Researcher: The target is a DUF1653 domain-containing protein from Bacillota, possibly just one domain of it: MARIRIIKKNDEFNSEYDIGDIFEITGTWYGGVHITGKSGIPVSLDKDEYMELDTEPEPDDEENKEPDEENAEPGGETAGEKTGERAPKRDIRAGDIVRHFKREWVSQETSEYLYKVLAFAQHTETGERLVIYQALYAPFKICARPYAMFMSLVDREKYPDVKQTYRFEKLEV

The starting design is an 83-residue minibinder: PRRAMENMGRLLRELIERFGMPEEEARVVAMEHFGRLMQAGDDEELRMKIVEAQFKRHGKRYPPEKKEELMRFFMEFLEDFLQ

Modelled complex:
């Protein structure tokens, strides 16, 4: 049975596996192998998280060893609607997920600059309307911002290359 | 309760139909995602860490717009899971 040793932990808060643990491979997925975690639930490991014990040591190829780029995204054309052509919706409500325009400058592999709108509040002393929202990335900070600023356009003089129209835009369906 | 089976079934269906995940892989991801959320219980911060980690790992195969759709789906699923 093929076995692996955990050599890196990309999912820091997952108690199902730890560096140094040995597991049997239970299957494969797009990014690596499956194992059965310590409590019995499965874990999908990235290939840089483990070393196969029944084979010899691997080289440390950072980017190139998995050029399985699956470039084929043969997407059979089933669907279709391109979403980029619609104007962004401005009826942002509690519960909506929104994107801050600075997300364009960070890796799309993380949830950085994605937020959930929690509530609309009124500042009891000034009367100013506030949007209360929470980051969907650690440490999941809860923030407040004046409603007018939250709903405002991106400052094109300061950020001429940003594609997003508004500072925050609601994610579509 | 019985909502657990409905939630698991919906998660599996969406991964396959909406996100195009191969069925065998989708079964494992659904068990992984659901199982971690069950074990987190009422720990809100841990639930958010689970969603973040699952998004980062399983979103790798998708282009940017589909990654955002996956995050929105994971957040909708979490909201329904907490009912």
């Amino acid at each position: 049975m093929a076995r692996i040793r955990i050599i890196k932990k990309n999912d820091e808060f997952n108690s199902e596996y730890d560096i140094g643990d040995i597991f049997e491979i239970t299957g494969t997925w797009y990014g690596g192998v499956h194992i059965t975690g310590k409590s019995g639930i499965p874990v999908s490991l990235d290939k840089d998280e483990y070393m196969e014990l029944d084979t010899e040591p691997e080289p440390d190829d950072e980017e190139n060893k998995e050029p399985d780029e699956e470039n084929a995204e043969p997407g059979g054309e089933t669907a279709g609607e391109k979403t980029g052509e619609r104007a962004p919706k401005r009826d942002i409500r509690a519960g909506d997920i929104v994107r801050h325009f600075k997300r364009e400058w960070v890796s799309q592999e993380t949830s950085e600059y994605l937020y959930k709108v929690l509530a609309f509040a009124q500042h009891t002393e000034t009367g100013e309307r506030l949007v209360i929202y929470q980051a969907l990335y650690a440490p999941f900070k809860i923030c407040a911002r004046p409603y007018a600023m939250f709903m405002s356009l991106v400052d094109r003089e300061k950020y001429p290359d940003v594609k997003q129209t508004y500072r925050f835009e609601k994610l579509e369906v | 309760p019985r909502r657990a089976m409905e939630n698991m079934g919906r998660l599996l269906r969406e991964l396959i139909e909406r996100f195009g995940m191969p069925e065998e892989e989708a079964r494992v991801v659904a068990m992984e995602h659901f199982g971690r959320l069950m074990q987190a219980g009422d720990d809100e911060e841990l639930r958010m860490k689970i969603v973040e980690a699952q998004f980062k790992r399983h979103g790798k195969r998708y282009p940017p717009e589909k990654k955002e759709e996956l995050m929105r789906f994971f957040m909708e699923f979490l909201e329904d899971f907490l009912q």

Where does it sit?

Modeller: Its second and third helices meet target strand residues H34 and I41 to D46, along with nearby loops carrying D11, F13, W29 and Y30. Its third and fourth helices also reach a second patch, including target T110, S111, L136 and F140. All structures and binding effects here are computed, not measured in a laboratory.

Researcher: Binder E25 rests against target W29, and binder L46 grazes target F13. Can E25S with L46I be regarded as beneficial?

Modeller: No, the pair is predicted to be inconsequential, so the starting design remains the parent sequence, the one each new design builds on. The pose shifts, S25 only brushes target T28, W29 and H34, and I46 has no lasting contact. Neither original contact seems essential.

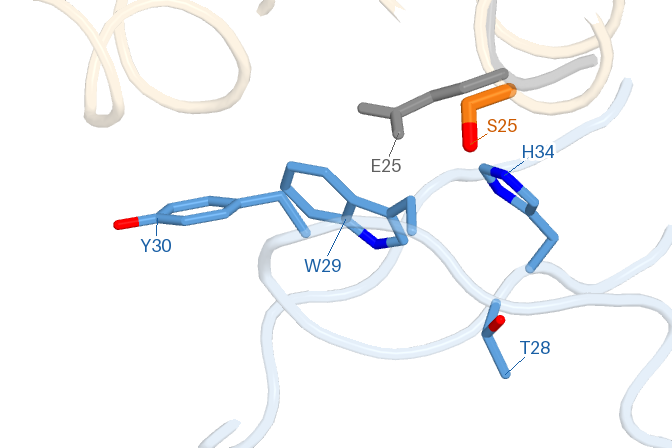
E25S beside target T28, W29, Y30 and H34, with the old side chain gray, the new one orange and target residues blue. Dashes in these pictures mark polar contacts in a single prediction; a bond that most other predictions lack is treated as absent in the text.

Researcher: Binder E52 contacts target Y137, A138 and F140. Binder R57 lies against target W29, hydrogen-bonds to Y17 and the S44 backbone, and forms salt bridges with D46 and E49. Do E52K and R57P reduce affinity?

Modeller: Yes, they reduce predicted affinity. In a shifted pose, K52 loses its partners and P57 keeps only W29, despite new contacts elsewhere with target E16 and D11. Proline cannot supply arginine's charge or hydrogen bonds and tends to disrupt helices, though E52K may contribute too.

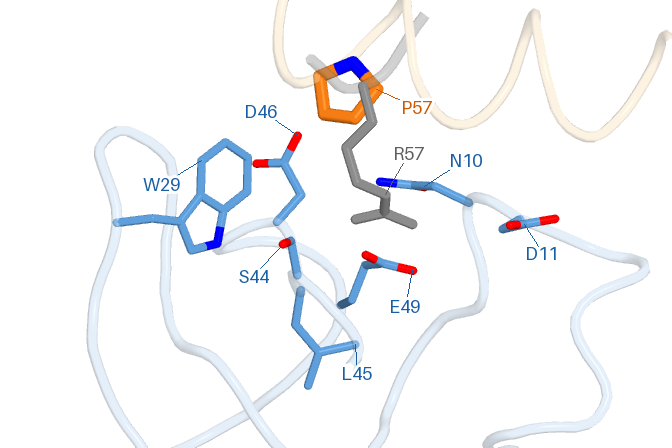
R57P with target W29, S44, D46 and E49.

Researcher: Binder E25 touches target W29, binder F55 sits against target T110 and S111, and binder E65 has no regular partner. Say we engineered E25K, F55M and E65A. Gain, loss, or no real change?

Modeller: A predicted loss. The binder moves, K25 trades W29 for a hydrogen bond to the target T28 backbone, and M55 and A65 make no lasting contact. The contacts don't single out a cause.

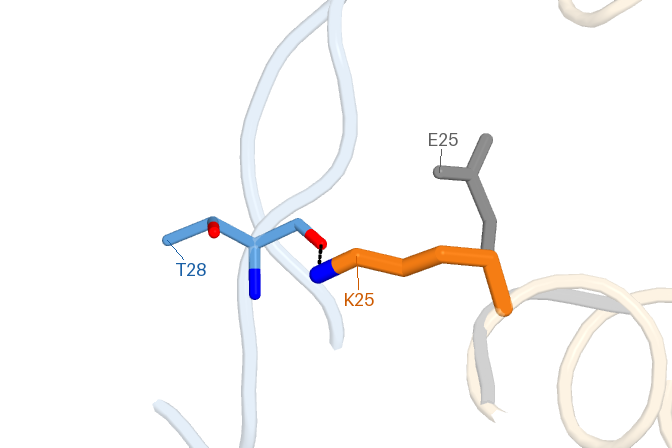
E25K near target T28, with the old binder laid onto the new pose.

Researcher: Binder R36 forms a salt bridge with target D11 and touches N14 and I41, while binder L46 skims target F13. Are R36T and L46Y tolerated?

Modeller: Yes, with predicted affinity about unchanged, and the parent stays. T36 gives up the salt bridge, and binder E32 loses a hydrogen bond to target S44 and sits near the like-charged D11. However, Y46 lies against F13 and hydrogen-bonds to its backbone, which may compensate.

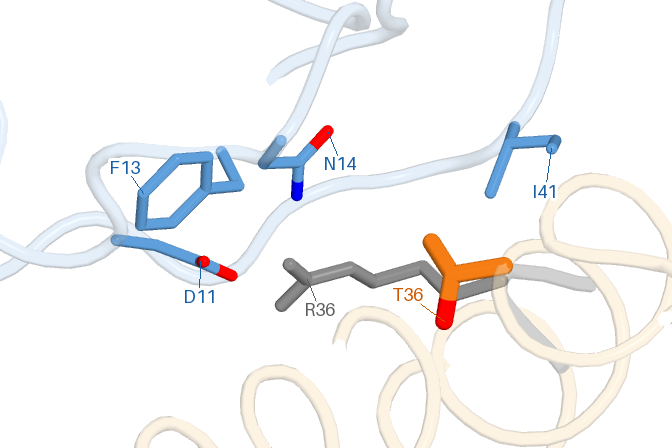
R36T with target D11, F13, N14 and I41.

Researcher: Binder F55 contacts target T110 and S111, and binder K60 pairs with target D46. I'm deciding whether to order F55A with K60R. Does it bind better or worse than the parent?

Modeller: Better; predicted binding improves, and this becomes the parent sequence. R60 keeps the salt bridge, A55 has no stable contact, and the pose shifts. Removing the bulky ring may let the binder settle differently, but this design cannot separate the two replacements.

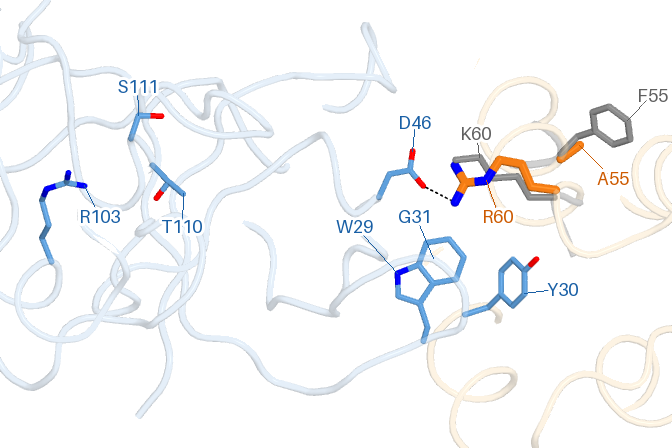
K60R and F55A with target W29, Y30, D46, T110 and S111.

Researcher: Binder R36 pairs with target D11, and binder R61 leans on target Y30. Do R36M and R61V reduce binding?

Modeller: Yes, they reduce it in the model. V61 still meets Y30, but M36 loses the salt bridge and joins several binder residues against target F13. In this shifted pose, binder E25 and H58 leave target W29, and binder R57 loses its bond to target Y17. The added hydrophobic contact apparently fails to cover those losses.

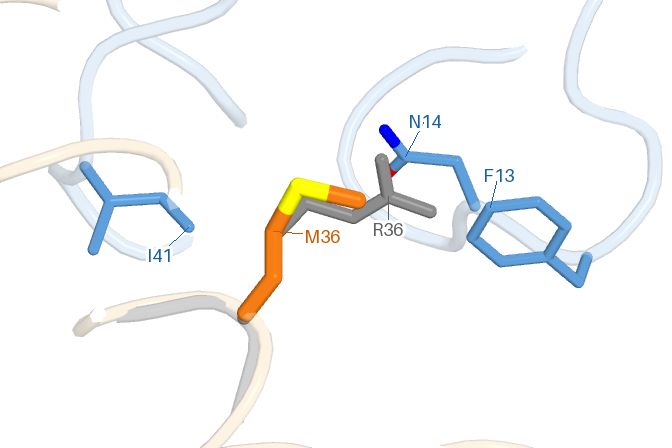
R36M near target F13, N14 and I41, with the old binder laid onto the new pose.

Researcher: Binder E25 rests on target W29, binder Q39 hydrogen-bonds to target S39, and binder Q54 just reaches target D11. Can E25H, Q39L and Q54R be regarded as beneficial?

Modeller: No, they are predicted to be strongly detrimental. H25 keeps W29 and adds a hydrogen bond to target H34, L39 swaps its hydrogen bond for contact with target I41, and R54 finds no stable partner. Losing a polar group at 39 may matter, but these contacts don't explain so large a drop.

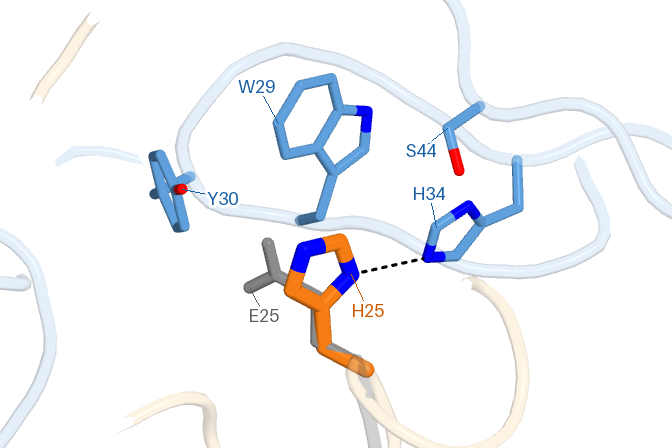
E25H near target W29, Y30, H34 and S44, with the old binder laid onto the new pose.

Researcher: Binder E25 touches target W29, binder L46 grazes target F13, and binder R57 holds its polar network around target D46. Do E25L, L46F and R57F reduce affinity?

Modeller: Yes, predicted affinity falls sharply. L25 keeps W29, F46 meets F13, and F57 lies against target S44, L45 and D46 without hydrogen bonds or salt bridges. The pose shifts and binder H58 leaves W29. As with proline, the likely cost is leaving the target's acidic groups without arginine, though neither design isolates that.

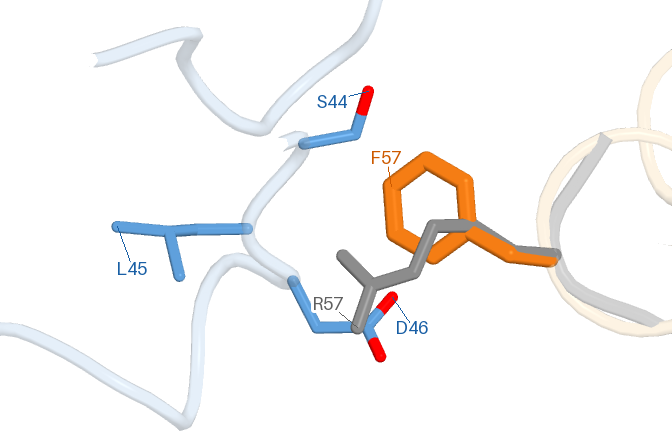
R57F near target S44, L45 and D46, with the old binder laid onto the new pose.

Researcher: Binder M31 touches target P42, and binder E79 has no regular partner. Say we made M31T and E79A. Gain, loss, or no real change?

Modeller: No real change is predicted, so the parent stays. T31 still reaches P42 and A79 makes no lasting contact. A short side chain seems sufficient at 31.

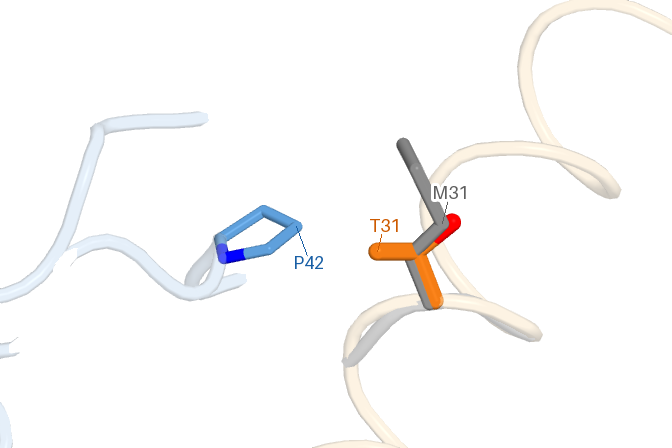
M31T beside target P42.

Researcher: Binder M31 meets target P42, while binder M75 has no stable contact in this parent. Is M31T tolerated together with M75L?

Modeller: Yes, with expected affinity about the same, and neither is kept. The pose shifts, but T31 again touches P42 and L75 stays unengaged, further suggesting that methionine's length is dispensable at 31.

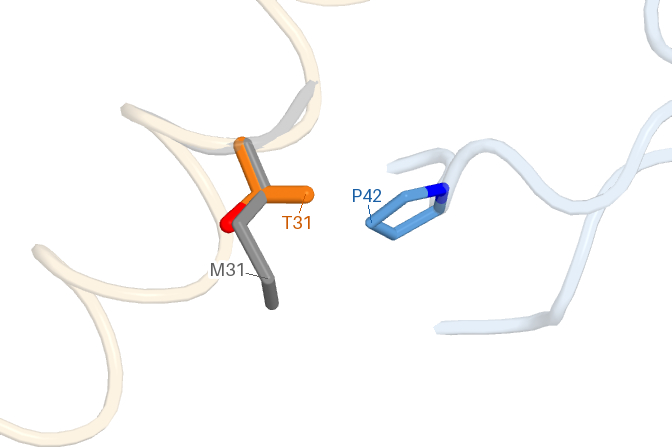
M31T beside target P42, with the old binder laid onto the new pose.

Researcher: Binder L11 and R18, in the first helix, have no regular target contacts, and binder Q39 hydrogen-bonds to target S39. Would L11K, R18N and Q39K bind better or worse than the parent?

Modeller: Better; modelled binding improves, and all three enter the parent sequence. K39 forms a salt bridge with target E16, hydrogen-bonds to S15 and lies along I41, although binder M31 leaves target P42. Lysine suits this spot, offering a carbon stem for I41 and a charged tip for the acidic loop. It is the likeliest contributor, since K11 and N18 make no lasting contact, but indirect effects from them remain possible.

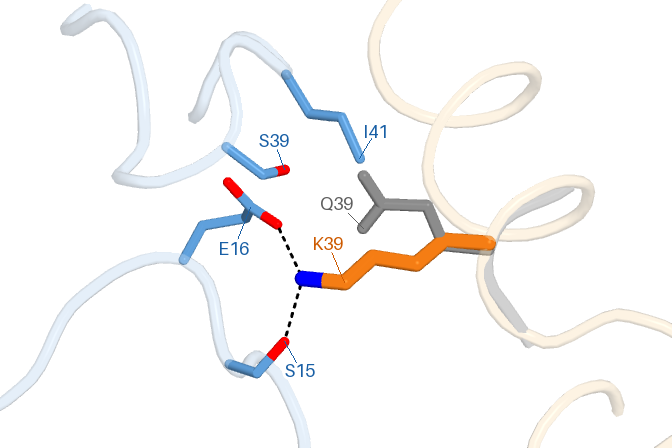
Q39K with target S15, E16, S39 and I41.

Researcher: Binder E24 brushes target H34, and binder K49 rests on target F13. Do E24T and K49L reduce binding?

Modeller: No, predicted binding holds, and the parent stays. T24 loses its marginal contact, L49 still meets F13, and binder M31 regains target P42. The F13 ring probably needs only a hydrocarbon surface, which either side chain provides.

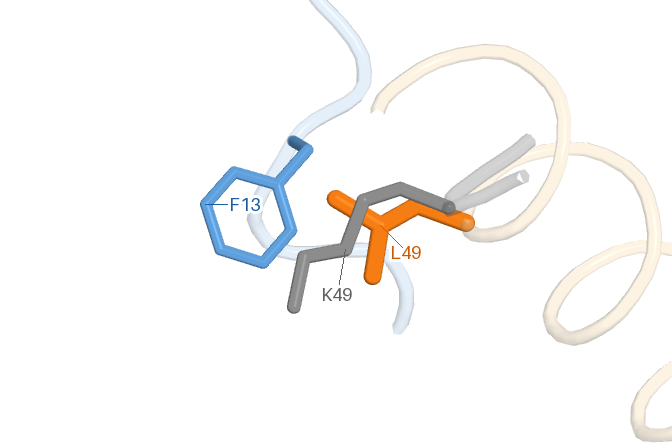
K49L beside target F13.

Researcher: Binder E32 lies against target P42 and V43 and hydrogen-bonds to the S44 backbone and side chain. Binder A53 skims target D11, and binder R60 pairs with target D46. Can E32K, A53K and R60L be regarded as beneficial?

Modeller: No, they are predicted to be severely detrimental. The binder cannot be placed reliably, so new contacts are unknown. Plausibly, lysine fails to accept the hydrogen bonds at 32, leucine forfeits the salt bridge at 60, and the larger residue at 53 adds crowding.

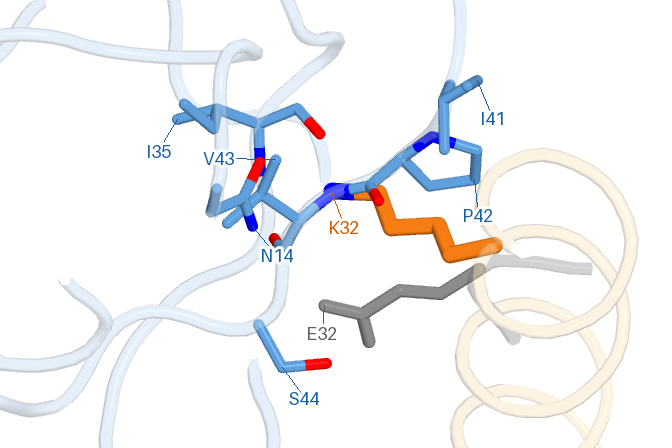
E32K near target I41, P42, V43 and S44, with the variant laid onto the earlier design's pose.

Researcher: Binder A4 has no regular partner, and binder R60 pairs with target D46. Do A4V and R60K reduce affinity?

Modeller: No, they leave predicted affinity about as it is, and the parent stays. V4 makes no lasting contact and K60 keeps the salt bridge. Either positive residue seems to serve, which hints that the earlier gain owed more to F55A than to K60R.

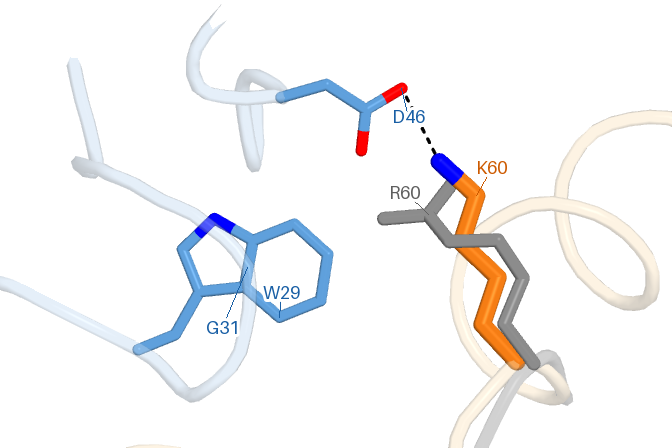
R60K with target W29, G31 and D46.

Researcher: Binder E24 grazes target H34, binder E32 bonds to target S44, and binder R61 leans on target Y30. Say we introduced E24M, E32Q and R61M. Gain, loss, or no real change?

Modeller: A predicted loss, with a shifted pose. M24 has no stable contact and M61 keeps Y30. Q32 retains target P42 and the S44 side-chain bond but loses V43 and the backbone bond. Glutamate's two accepting oxygens may suit this strand better, though losing arginine at 61 could also matter.

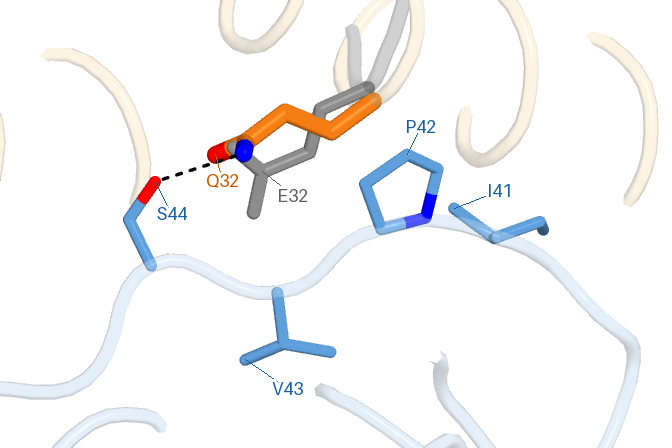
E32Q near target I41, P42, V43 and S44, with the old binder laid onto the new pose.

Researcher: Which design is best overall?

Modeller: The one carrying L11K, R18N, Q39K, F55A and K60R: PRRAMENMGRKLRELIENFGMPEEEARVVAMEHFGRLMKAGDDEELRMKIVEAQAKRHGRRYPPEKKEELMRFFMEFLEDFLQ

It is predicted to bind better than the starting design, with a confidently modelled interface that no longer includes the second patch.

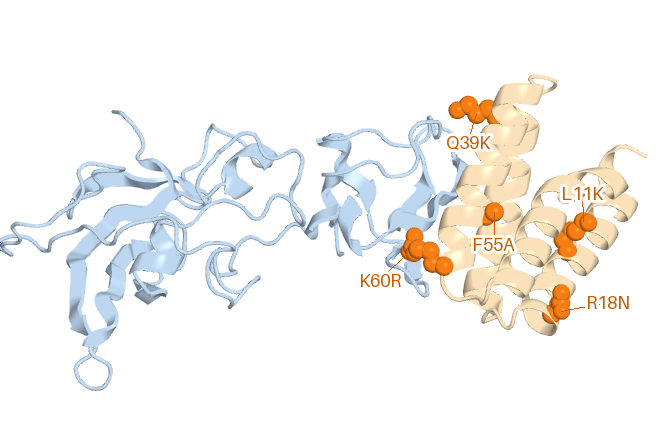
The whole final complex, with the target pale blue, the binder pale orange and side chains that differ from the start as orange spheres.

Researcher: What does this target want from a binder?

Modeller: The predictions favor positive side chains facing its acidic groups: binder R57 at target D46 and E49, arginine or lysine at binder 60 for D46, and binder K39 at target E16. They also favor glutamate at binder 32 to accept hydrogen bonds from target S44, and probably a small residue at binder 55.

Around that core, binder V28 covers target H34 and P42, binder E25 and H58 flank target W29, and binder R61 meets target Y30. Binder R36 pairs with target D11, though threonine is tolerated alongside L46Y. Binder positions 31, 46 and 49 look more forgiving.

Avoid replacing E32, or trading the charges at binder 57, 60 and 61 for nonpolar side chains. Every design that does so is predicted to bind worse, although each carries other replacements too.